# Designing a nanobody against small nuclear ribonucleoprotein E

Target, eukaryotic small nuclear ribonucleoprotein E: MSSKVQKIMVQPINLIFRYLQNKSRVQIWLFDKTDLRIEGQIIGFDEFMNLVLESAEEVDVKNNTRVKVGRLLLKGDNITLIQGVEQ

Starting nanobody: EVQLVESGGGTVQPGGSLRLSCEVSGTIFPIMMMGWDRQAPGKQRELVATITSSGLPLYADSVKGRFAISRDKDKNTVYLEMNNLKPEDTAVYYCDVRELDRVTQRLYDSWGQGTQVTVSS

The predicted pose of the binder on its target:
């Protein structure tokens, strides 16, 4: 298995549940901001894939910088892809 | 303060069934999720099943097809029907609730004292 298997365009709610269950840190790709990603641990979600992230960081892919933002509620309609990251 | 009171645990033989109940009171913010964790001796606590505020159930792979989570929408009560129980299901089962304060984006995770489930002949 490789990490690229986790780059599916649409993430089913069952995968979100697994990330929550496993306390996995994830990287989230945004629909309208291709140079910005959100990274954090999922600690809650609802049926619309709205996510509560803990220890979140904004990752600026273009400038290779990170900004710590702490706890973040991310609306599901902004999410393109959720990918697990190495722990 | 949030109070969670679990009941329905006990000792059963393999293949048996139990129904756990959890009454939740004292919530301040809207409930985002309710669910059940378990902790077996010497193991880490694991999330077994959860139900979203709209009633969507989700299960750990180890219990899919055997356990069913539900809630009473008139009361803040969540249930776990456990069927075809196996020795590896032996654990203390904790009810949990996750409240979301949308203004501060803060999630509050609360759980009860737990109820023992033992599966042995």
């Amino acid at each position: 298995m490789s990490s690229k298997v986790q780059k599916i365009m649409v993430q089913p709610i069952n995968l979100i549940f697994r990330y929550l269950q496993n306390k996995s840190r994830v990287q989230i790709w945004l629909f309208d901001k291709t140079d910005l990603r959100i990274e954090g641990q999922i600690i809650g979600f609802d049926e619309f894939m709205n996510l509560v992230l803990e220890s979140a960081e904004e990752v600026d892919v273009k400038n290779n910088t990170r900004v710590k933002v702490g706890r973040l509620l991310l609306k599901g309609d902004n999410i393109t892809l959720i990918q697990g990251v190495e722990q | 303060e949030v109070q969670l009171v679990e009941s329905g645990g006990g000792t059963v033989q393999p293949g048996g069934s139990l129904r756990l109940s959890c009454e939740v009171s004292g919530t301040i913010f809207p409930i985002m999720m309710m669910g059940w964790d378990r902790q077996a001796p010497g193991k880490q606590r694991e999330l077994v099943a959860t139900i979203t505020s709209s009633g969507l159930p989700l299960y750990a792979d180890s219990v899919k097809g055997r356990f069913a989570i539900s809630r009473d929408k008139d009361k803040n009560t969540v249930y776990l029907e456990m069927n075809n129980l196996k020795p590896e299901d032996t654990a203390v089962y904790y009810c949990d609730v996750r409240e979301l304060d949308r203004v501060t984006q803060r999630l509050y995770d609360s759980w009860g004292q737990g109820t023992q489930v033992t599966v042995s002949s």

The target's site spans a helix (I13, N14, F17, R18, L20, Q21), strands (I43 to D46, N50, V52, L72, L73) and loops (E47, F48, R71). The binder's CDR1 lies over G44 and F45, its CDR2 reaches from the helix to E47, and its CDR3 covers I43, V52 and L73. Numbering is sequential along each chain, with no antibody scheme applied.

The complexes are modeled, and every binding outcome is predicted from them rather than measured. Each design edits the incumbent, the best binder so far, and is compared with it. Edited residues belong to the binder, and their contact partners to the target.

## CDR2 between the helix and the acidic pair

The first design is T52Y+S53N. T52 rests against D46, while S53 only grazes E47. The pair is predicted to diminish binding sharply, and no reliable complex emerges. Tyrosine may be too bulky for the threonine's place, though the two effects cannot be separated.

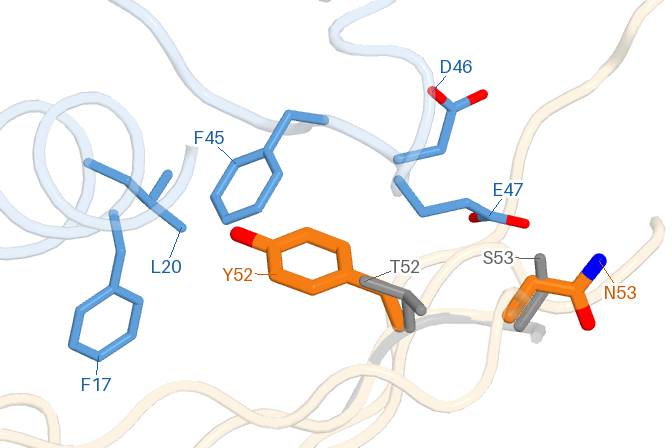
T52Y+S53N overlaid on the earlier pose near F17, D46 and E47, with old side chains gray, new ones orange and target residues blue. Only one of the repeated predictions is pictured each time, with dashes for its possible hydrogen bonds; the description keeps to bonds found in a majority of the models.

L58F replaces a leucine that touches I13, N14, F17 and F45. The design ranks higher and becomes the incumbent. F58 keeps the same partners, and its ring probably fills this largely hydrophobic, aromatic patch more fully. The gain comes even though binder L47 loses its backbone hydrogen bond to Q21 and binder R98 its contact with L20.

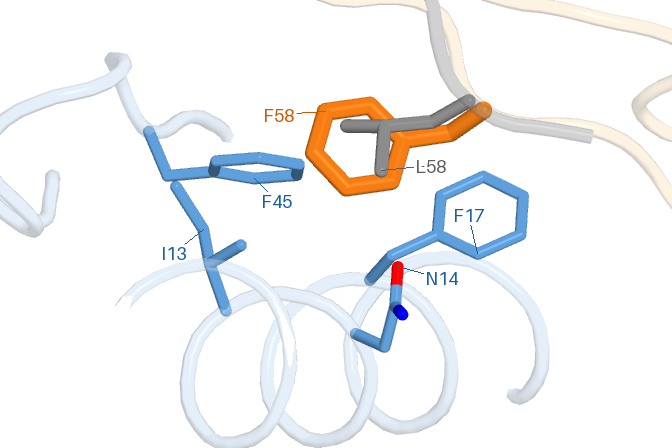
L58F beside target I13, N14, F17 and F45.

F58G puts glycine where that ring meets the helix and F45. It is computed to be strongly unfavorable. G58 scarcely reaches F17, and new contacts from binder L47 to L20 and Q21 do not compensate. The likely cost is an uncovered hydrophobic patch.

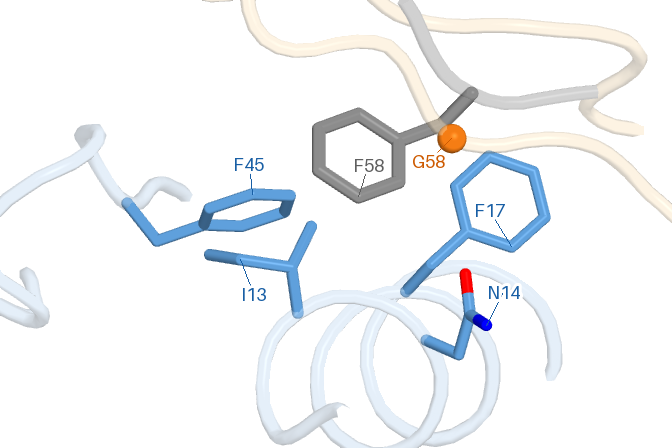
F58G with target I13, N14, F17 and F45.

T52R changes the threonine lying against D46 to a positively charged residue. The design ranks far lower and has no dependable binding geometry. Arginine could in principle pair with the acidic D46 or E47, so the result suggests that fit matters more than charge here, consistent with the earlier tyrosine design.

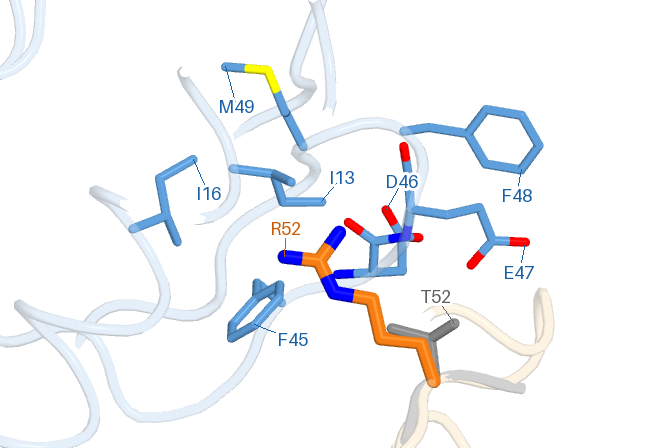
T52R overlaid on the earlier pose near target F45, D46, E47 and F48.

M33Q+F58P edits a CDR1 methionine touching L20, G44 and F45, along with the ring on I13, N14, F17 and F45. Predicted binding is greatly diminished, and the binder's placement becomes uncertain. Glutamine brings polarity to a nonpolar contact, while proline removes the aromatic ring and constrains the backbone. Either could be responsible.

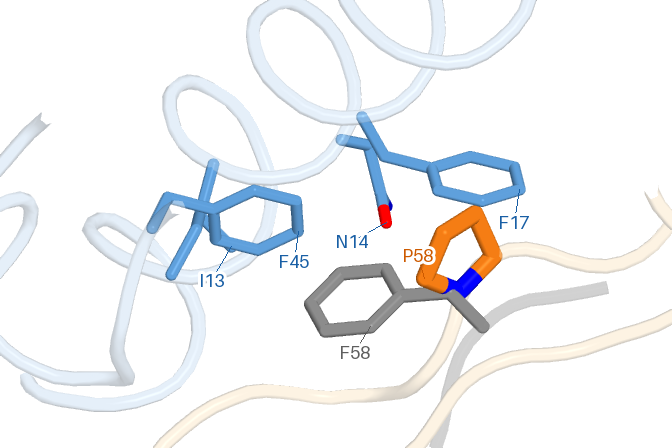
F58P overlaid on the earlier pose beside target I13, N14, F17 and F45.

T52R+L100I alters the threonine on D46 and a CDR3 leucine on V52 and L73. The combination is computed to be highly unfavorable and yields no trustworthy complex. T52R alone is enough for such a drop, so this design says little about L100I.

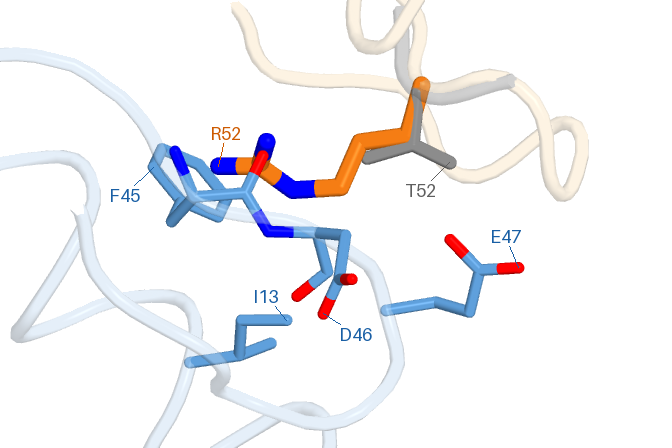
T52R overlaid on the earlier pose near target I13, F45, D46 and E47.

## The strand from I43 to F45

R98I replaces a CDR3 arginine that hydrogen-bonds to the backbone of I43. It ranks far below the incumbent, with no well-defined binding mode. An isoleucine side chain cannot donate that bond, which may be what anchors CDR3 to the strand.

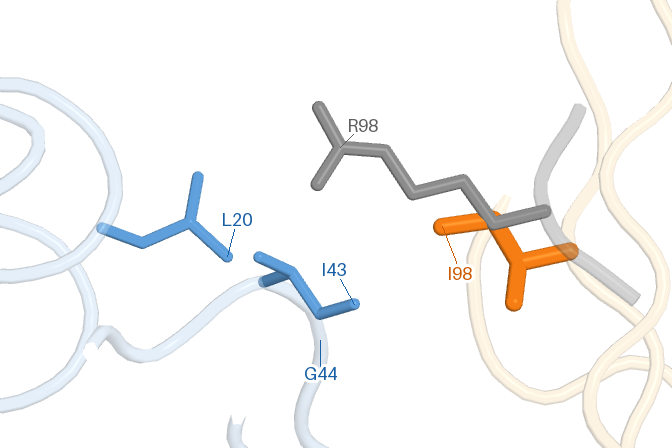
R98I near target L20, I43 and G44.

M33P+L100F changes the methionine on L20, G44 and F45 and the leucine on V52 and L73. Together they are predicted to diminish binding severely, and the complex cannot be modeled with confidence. Proline may distort CDR1, or phenylalanine may crowd the strands, but neither edit is isolated.

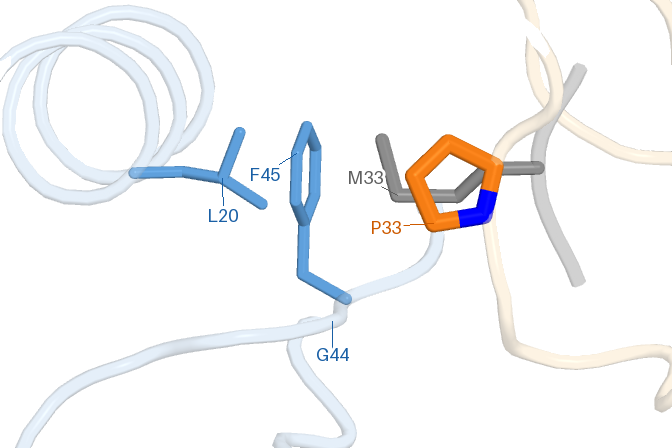
M33P beside target L20, G44 and F45.

## The loops at R71 and E47

T104I edits a CDR3 threonine with no persistent target contact. It is predicted to boost binding and joins L58F in the incumbent. I104 just brushes R71, while binder L56 gains contact with E47. These small shifts do not clearly explain the improvement.

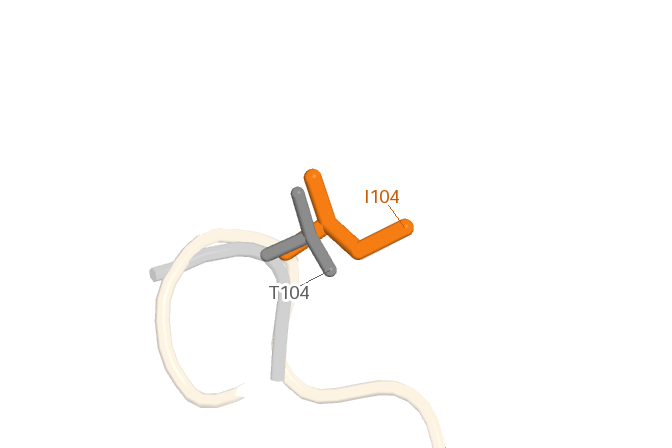
T104I, with no target residue close enough to be drawn.

L56F exchanges the CDR2 leucine now resting on E47 for an aromatic residue. This design ranks lower. F56 still touches E47, and binder T52 gains a hydrogen bond to that glutamate, but binder S54 stops packing against it. The ring may unsettle its neighbors while gaining little from a charged partner.

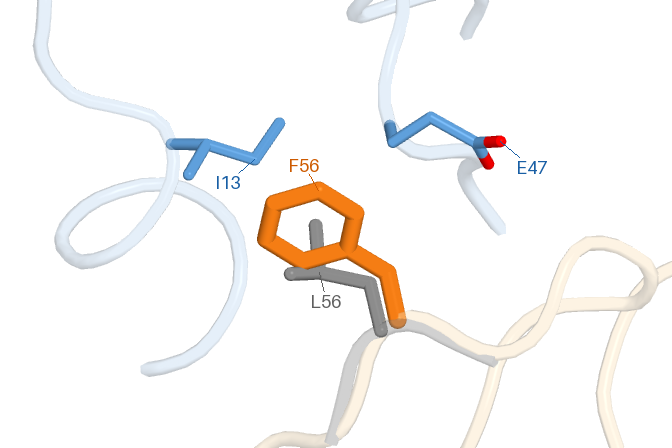
L56F with target I13 and E47.

R106V replaces a CDR3 arginine that lies against R71, close to its like charge. The edit is computed to be unfavorable. V106 hardly reaches R71, and binder L56 loses its contact with E47. The long side chain's packing seems to be worth more than relief from the repulsion.

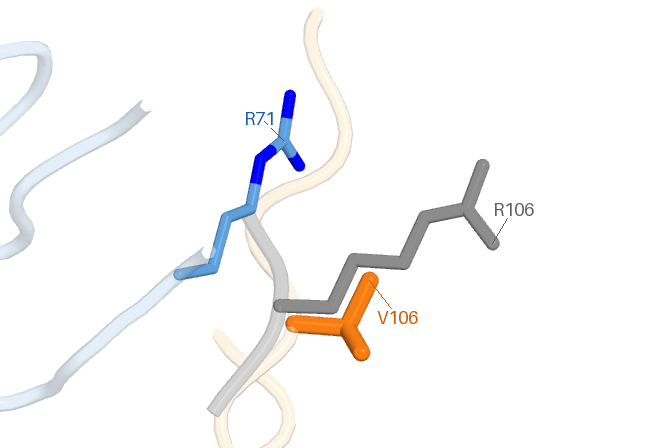
R106V beside target R71.

## The V52 patch and the CDR2 contacts

L100I, now alone, reshapes the leucine on V52 and L73. The ranking is essentially unchanged, and the incumbent stays. I100 only skims V52, but binder R102 comes into contact with L73, which may offset the loss.

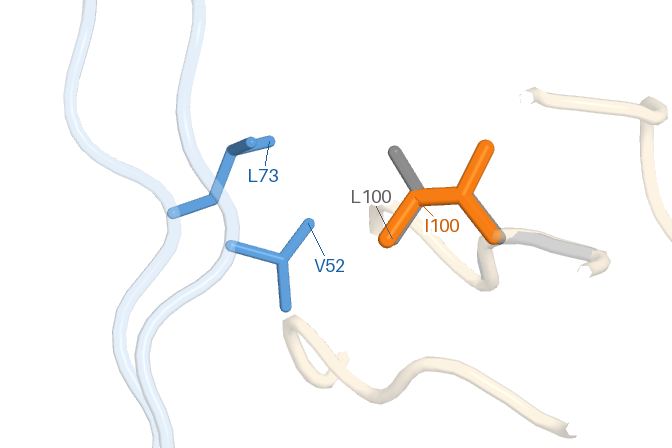
L100I with target V52 and L73.

L107V shortens a CDR3 side chain that sits on I43 and V52. It is predicted to diminish binding greatly. V107 retains both partners, while binder M32 loses contact with D46 and binder R98 regains L20. The contacts alone do not explain so large a drop, but valine may fill the space less snugly.

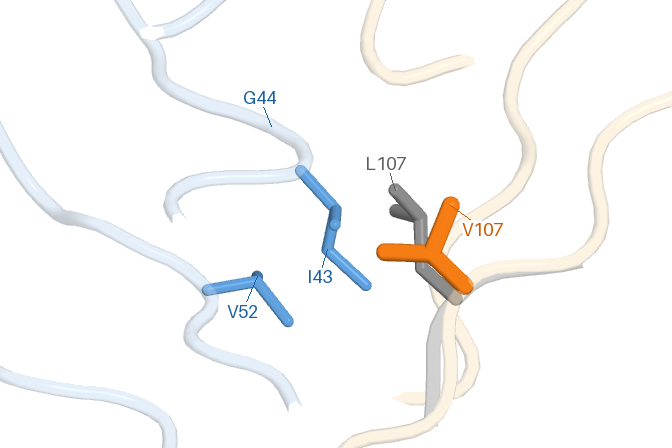
L107V near target I43, G44 and V52.

F58G returns, this time in the incumbent carrying I104, where the ring touches I13, F17 and F45. The design ranks much lower. Glycine again makes only glancing contact with F17. Binder L47 picks up L20 and Q21, and binder L56 picks up I13, but these neighbors apparently cannot stand in for the ring.

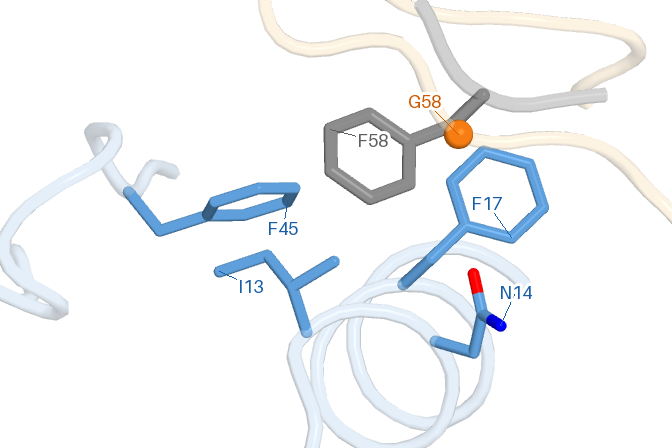
F58G beside target I13, N14, F17 and F45.

S54K+D109H edits a CDR2 serine that touches and hydrogen-bonds to E47, plus a CDR3 aspartate with no lasting target contact. The pair is computed to be favorable, and both edits enter the incumbent. K54 gives up the hydrogen bond but lies along E47 and F48, while H109 still has no stable partner. Binder T52 now hydrogen-bonds to E47, and binder R98 touches L20. Lysine's reach and its positive charge near an acidic loop are plausible reasons, though an indirect contribution from H109 cannot be excluded.

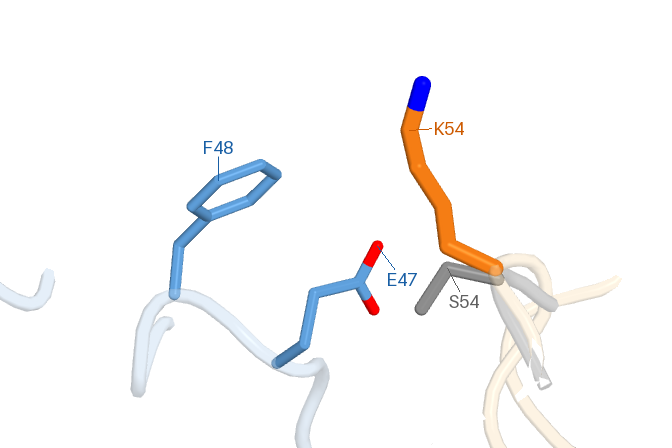
S54K with target E47 and F48.

Y59V+L100Y changes a CDR2 tyrosine that grazes F17 and the leucine on V52 and L73. It ranks far lower than the incumbent. V59 still grazes F17 and Y100 keeps the leucine's partners, but binder Q105 loses its packing and hydrogen bond with L73, and binder M32 loses D46. Binder M33 and L47 gain contact with L20, and L47 bonds to Q21, without making up the difference. Tyrosine at position 100 may push CDR3 out of place, although Y59V could also contribute.

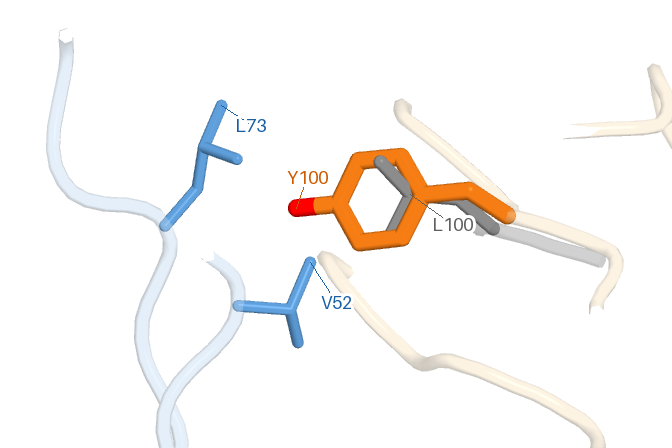
L100Y beside target V52 and L73.

## The whole interface

The best design carries S54K+L58F+T104I+D109H. It ranks far higher than the starting nanobody, and its interface is modeled with confidence, including a backbone hydrogen bond between binder I104 and target R71.

Final nanobody: EVQLVESGGGTVQPGGSLRLSCEVSGTIFPIMMMGWDRQAPGKQRELVATITSKGLPFYADSVKGRFAISRDKDKNTVYLEMNNLKPEDTAVYYCDVRELDRVIQRLYHSWGQGTQVTVSS

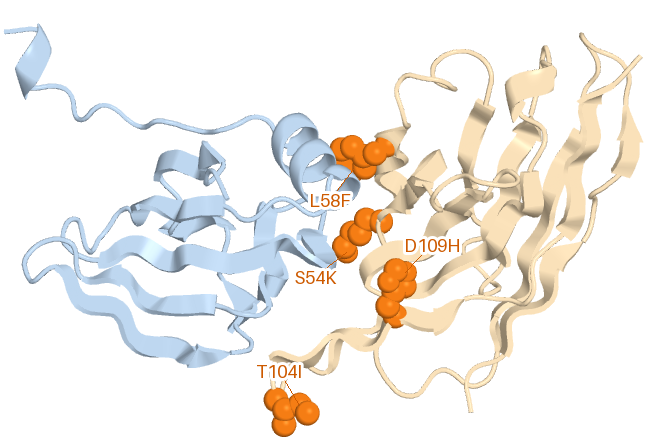
The final complex, with the target pale blue, the binder pale orange and side chains that differ from the start as orange spheres.

The predictions favor a binder that covers two hydrophobic areas with closely fitting side chains. On target I13, F17 and F45, phenylalanine at binder position 58 does better than leucine and far better than glycine, with binder M32 and M33 covering the adjacent strand. On target I43, V52 and L73, leucine is much preferred to valine at binder position 107, while position 100 accepts leucine or isoleucine.

Around these areas, the favored binder keeps its polar contacts: R98 and Q105 bond to the target backbone at I43 and L73, D61 pairs with target R18, and a compact T52 meets target D46 and E47. The predictions also favor the binder's I104, its K54 together with H109, and its R106 despite the like charge nearby.

The edits to avoid are arginine at binder position 52, phenylalanine at 56, isoleucine at 98, and shortening the side chains at 58, 106 or 107. Tyrosine at 52, aromatics at 100, proline at 58 and replacements of M33 also warrant caution, though they appear only in combination with other edits.